# Designing a minibinder for a Leptospira metal-sensitive transcriptional regulator

The target is a metal-sensitive transcriptional regulator from Leptospira.

Target sequence: MDKKLESSKKIQDRLSRLEGHLKSVKRMVEEGKPCNDVIHQIAAVQAALSKVAKLMIEDHFSHSILAQTKSPELKTDLKEFMASIDNYFRTIH

Starting binder, our initial reference: SNEELLEELKEEAQELMDELLSQVKTDDPSFEAVLFAIQSGIDFIVESMTPTKEDAQEVINIIENYKGAPEQHKPILEEIKEVLKEIRALL

Every structure and binding effect described here is computed rather than measured.

## Position 33 and helix 1

The first candidate is A33Q. In the binder's helix 2, A33 makes a backbone hydrogen bond with target H21 and rests against target Q41. The predicted effect is strongly unfavorable for binding. The binder can no longer be placed reliably on the target, perhaps because glutamine needs more room than this site offers.

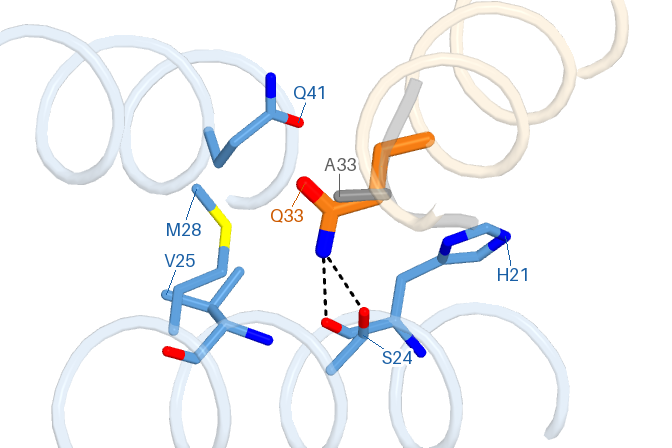
A33Q near target H21, S24, M28 and Q41, with the old side chain in gray, the new one in orange and target residues in blue. Throughout, dashed lines are the polar contacts of just the one model drawn; the text goes by what most predictions agree on, which may be fewer bonds.

Q23K changes a helix 1 residue that has no lasting contact with the target. It is expected to improve binding, and this candidate becomes the reference. The lysine makes no lasting contact either, so the contacts do not explain the gain.

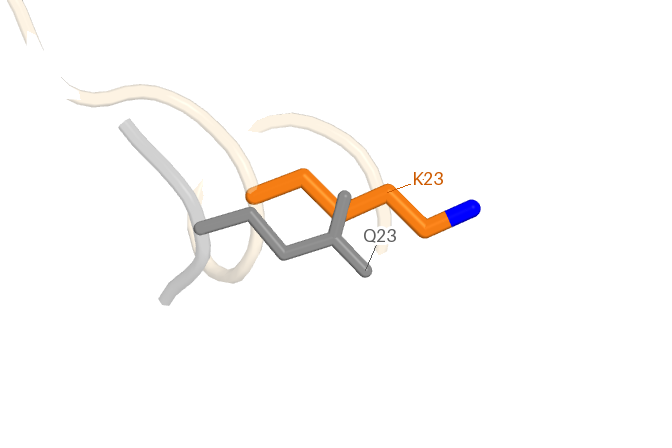
Q23K, with no target residue near enough to draw.

Next comes A33L+D43E+E47R+T50P. Besides A33, this replaces D43, which bonds with target R14 and R17; E47, which pairs with target R14; and loop residue T50, which touches target E58 and A83. The predicted hold on the target is much looser. No dependable complex emerges. Crowding at 33, a positive charge facing R14 and a stiffened loop are all plausible causes, but they cannot be separated.

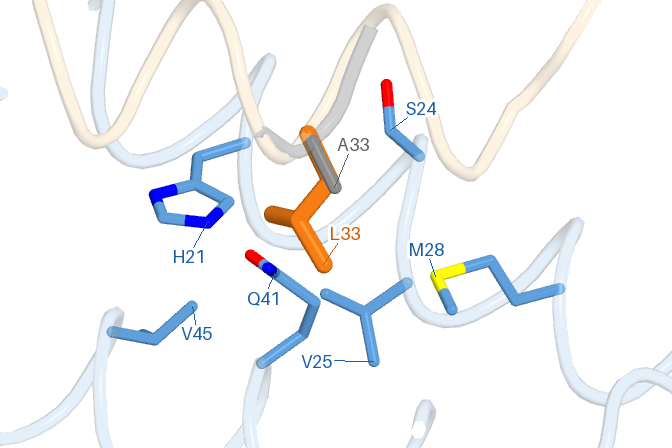
A33L, laid onto the earlier design's pose, near target H21, S24, M28 and Q41.

## The middle of helix 2

S40D replaces a binder serine that only grazes target R14 and A48. In the model it probably improves binding, and it joins Q23K in the reference. D40 forms a salt bridge with R14 and sits against A48, although binder Q39 loses touch with target R17. The likely benefit is that a negative charge now meets a nearby positive one.

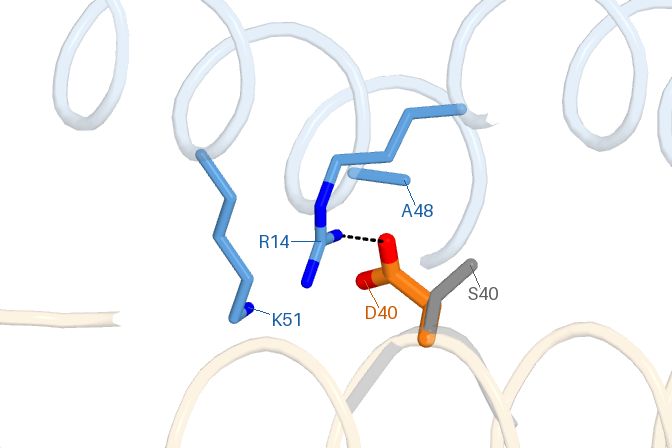
S40D beside target R14, A48 and K51.

F44Y adds a hydroxyl to the binder ring that lies against target K51, K54 and L55. Relative to the reference, the candidate is predicted to bind about equally well, so F44 stays. Tyrosine keeps the same partners, and binder Q39 regains target R17. The ring seems to be what matters, since it can cover leucine and the hydrocarbon stems of lysines with or without a hydroxyl.

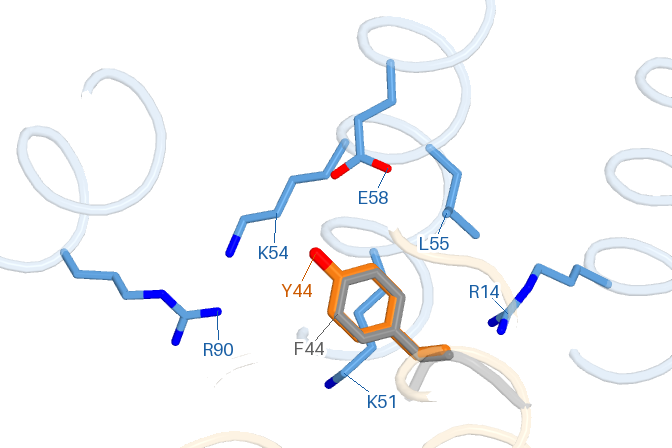
F44Y among target R14, K51, K54 and L55.

## Along helix 2 and its neighbors

Consider E32K+V34F+F36N+N61S. Binder E32 hydrogen-bonds to target S24 and pairs with R27, V34 brushes Q41, and F36 covers R17, G20 and H21. N61, in helix 3, has no regular partner. The computed ranking puts this candidate far below the reference. K32 brings a positive charge close to target R27, N36 keeps only H21, and the other two edits add no contact. Repulsion and lost packing may both contribute, despite a new salt bridge from binder D27 to R27.

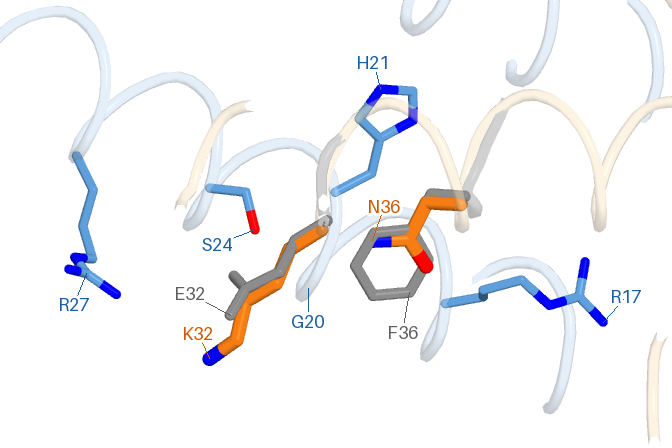
F36N and E32K near target R17, G20, H21, S24 and R27.

E32K+F36L+D40N+M49F revisits binder positions 32 and 36. It also replaces D40, the partner of target R14, and loop residue M49, which touches target E58 and F61. The predicted effect is strongly unfavorable. Again K32 faces R27, and the residue at 36 reaches only H21. Neutral N40 loses its salt bridge, while F49 keeps E58 and trades F61 for L66. Losing two charge pairs is a likely cost, though no edit is isolated.

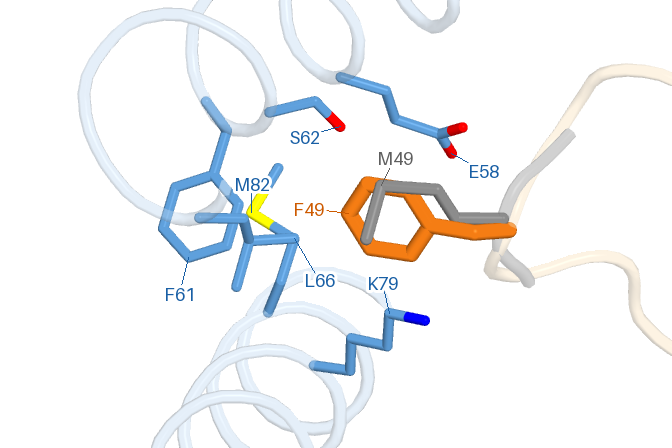
M49F near target E58, F61, S62 and L66.

In M17F+D18S+V34T+D43E, the first two edits alter helix 1 residues with no persistent target contact. V34 lightly touches target Q41, while D43 has a backbone hydrogen bond involving target R14 and a salt bridge with R17. The set is expected to improve binding, and all four edits enter the reference.

T34 now hydrogen-bonds to Q41, E43 lies against R17 without the salt bridge, and F17 and S18 still lack partners. Elsewhere, binder D40 and F44 gain contacts with target R14, Q39 regains R17, and M49 loses F61. Threonine offers a hydroxyl in a valine-like shape, which plausibly suits the amide of Q41, but the credit belongs to the whole set.

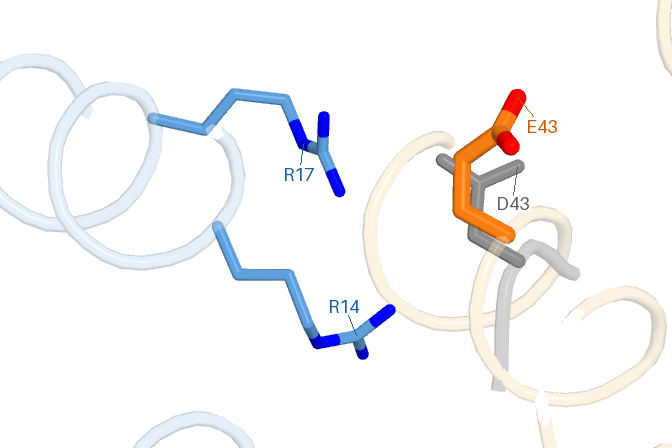
D43E beside target R14 and R17.

A33G+F36D+F44P+M49G alters the binder residues that meet target H21 and Q41, the R17–H21 surface, the patch around L55, and E58, respectively. The modelled hold is much looser, and the binder finds no reliable placement. Two aromatic rings disappear at once, and glycine and proline tend to destabilize helices, so both packing and fold may suffer.

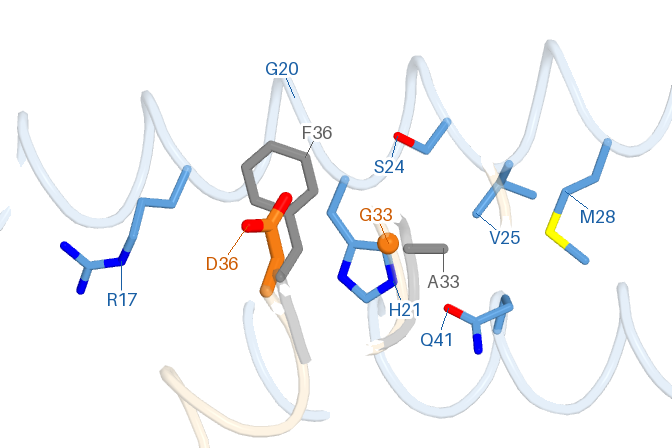
F36D and A33G near target R17, G20, H21, S24 and Q41.

## The surface around target H21

F36W changes only the binder ring that spans target R17, G20 and H21. By the prediction, it probably impairs binding. Yet tryptophan retains those partners and adds hydrogen bonds to S24 and the backbone of G20. The contacts do not account for the loss, a reminder that extra bonds need not mean a better fit.

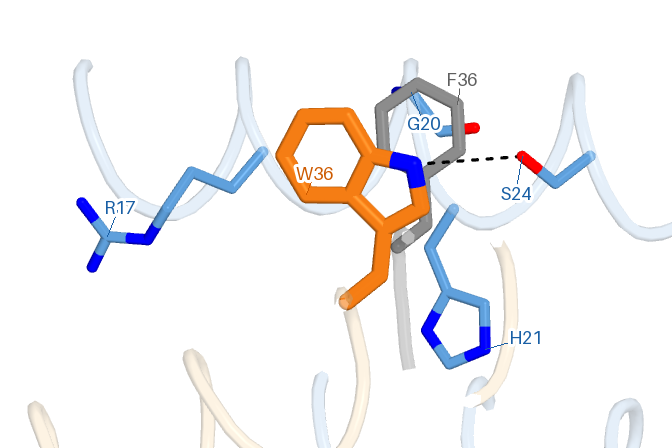
F36W against target R17, G20, H21 and S24.

F36Q puts a flexible, polar side chain in place of the same ring. Compared with the reference, it makes a poorer predicted binder. Q36 touches only target H21. Because target G20 has no side chain, it probably leaves a shallow hollow that a flat ring covers better than glutamine can.

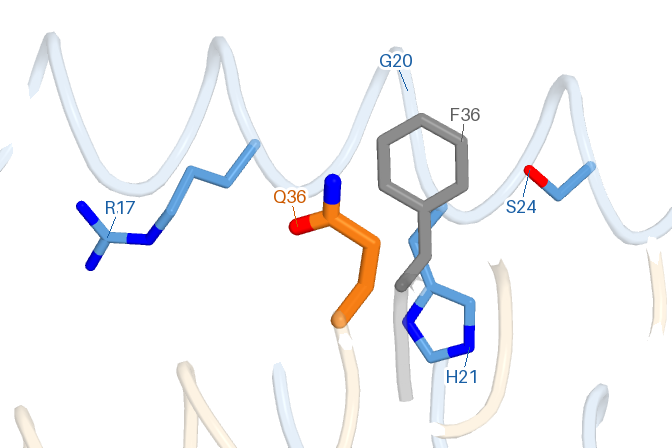
F36Q near target R17, G20, H21 and S24.

A33H returns to the binder alanine beside target H21 and Q41. The calculation places it far below the reference. H33 touches target H21, S24, M28 and Q41, hydrogen-bonding to S24 and Q41, and binder D40 and E43 gain salt bridges. However, binder D27 and P29 lose target R27, and D28 loses K33. The larger side chain seems to pry this end of the binder away, in keeping with the result for glutamine.

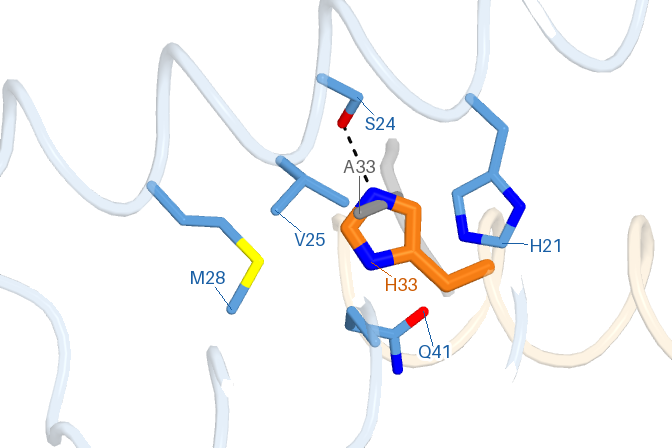
A33H among target H21, S24, M28 and Q41.

F36T substitutes a short, branched side chain for the ring over target R17, G20 and H21. The computed effect is unfavorable for binding. T36 reaches R17 and H21 but misses G20, and binder E43 shifts its contact from R17 to R14. With larger and smaller replacements both predicted to do worse, phenylalanine's particular size and shape appear to suit this surface.

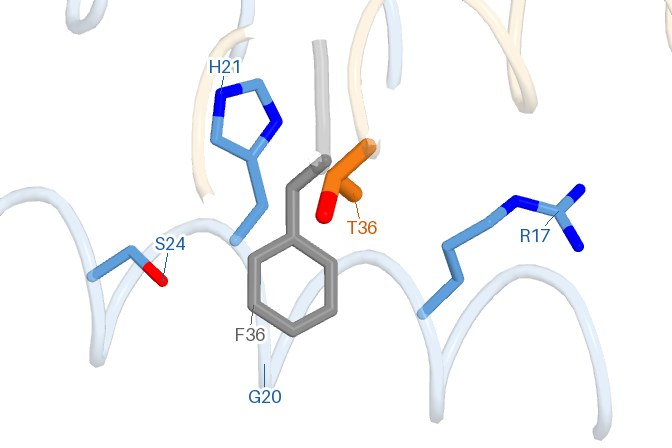
F36T near target R17, G20, H21 and S24.

## The loops flanking helix 2

S48G removes a binder side chain from the loop after helix 2, where S48 hydrogen-bonds to target E58. It is expected to weaken binding. G48 merely skims target L55 and E58, and contacts along helix 2 rearrange, with some gained and others lost. Glycine may leave the loop too mobile, with nothing to anchor it at this position.

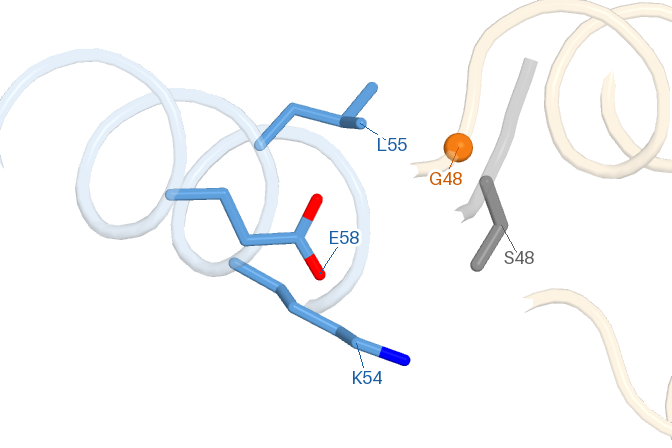
S48G near target K54, L55 and E58.

D27E lengthens an acidic residue in the loop before helix 2, where binder D27 has a backbone hydrogen bond with target R27. The predicted hold is neither tighter nor looser, and D27 stays. E27 keeps the same bond, which presumably depends little on side-chain length.

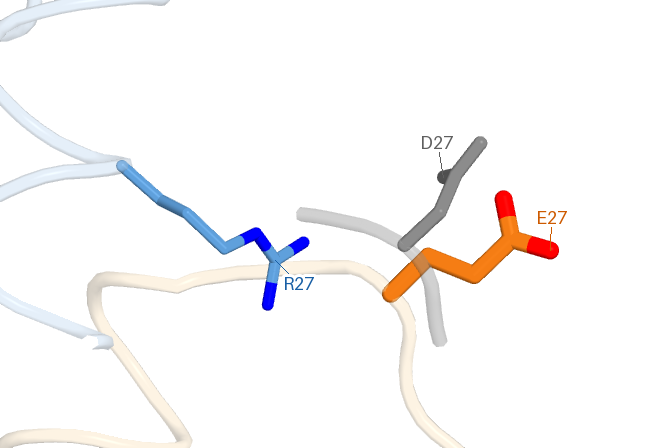
D27E beside target R27.

S48F places a ring where the binder serine bonds to target E58. In the model it probably makes little difference to binding, so S48 stays. F48 gives up the hydrogen bond but nestles against target K54, L55, E58, M82 and D86, while binder E43 loses R17. Packing apparently compensates for the missing bond, as it could not with glycine.

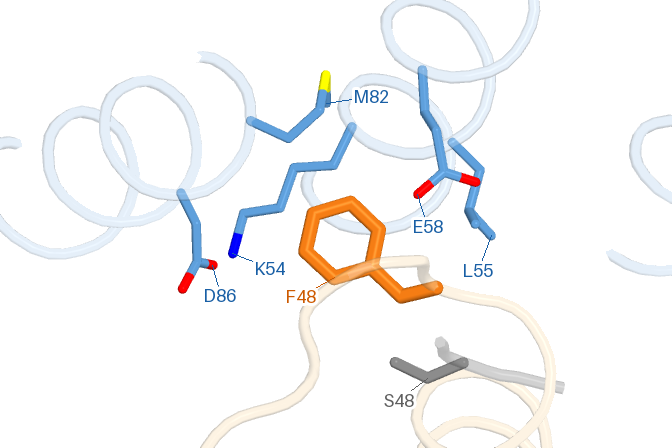
S48F among target K54, L55, E58, M82 and D86.

## The complete interface

The best design is the reference carrying M17F+D18S+Q23K+V34T+S40D+D43E. It is predicted to bind far better than the starting binder, and its interface is modelled with confidence.

Final sequence: SNEELLEELKEEAQELFSELLSKVKTDDPSFEATLFAIQDGIEFIVESMTPTKEDAQEVINIIENYKGAPEQHKPILEEIKEVLKEIRALL

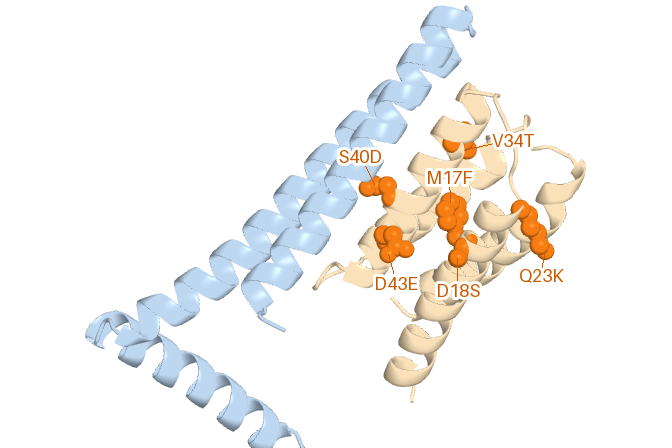
The final complex, with the target in pale blue, the binder in pale orange and side chains that differ from the start as orange spheres.

The predictions favor an interface carried by binder helix 2 and its flanking loops. They prefer a small alanine at 33, beside target H21 and Q41, and phenylalanine at 36, over target R17, G20 and H21. Either phenylalanine or tyrosine serves at 44, against target K51, K54 and L55. At 48, serine's hydrogen bond and phenylalanine's packing do about equally well.

Acidic binder residues complement the target's positive charges: D28 meets K33, E32 meets R27, D40 and E47 meet R14, and the binder's own E58 meets K51. Of these, only D40 is supported by a single edit. Binder P29 adds packing around target M28, and T34 bonds to target Q41, though neither is tested alone. K23 is favored for reasons the contacts do not reveal.

The predictions argue against bulk at 33, any of the tested replacements for F36, and glycine at 48. On weaker evidence from combined edits, they also discourage positive charges facing target R14 or R27, and glycine or proline in helix 2.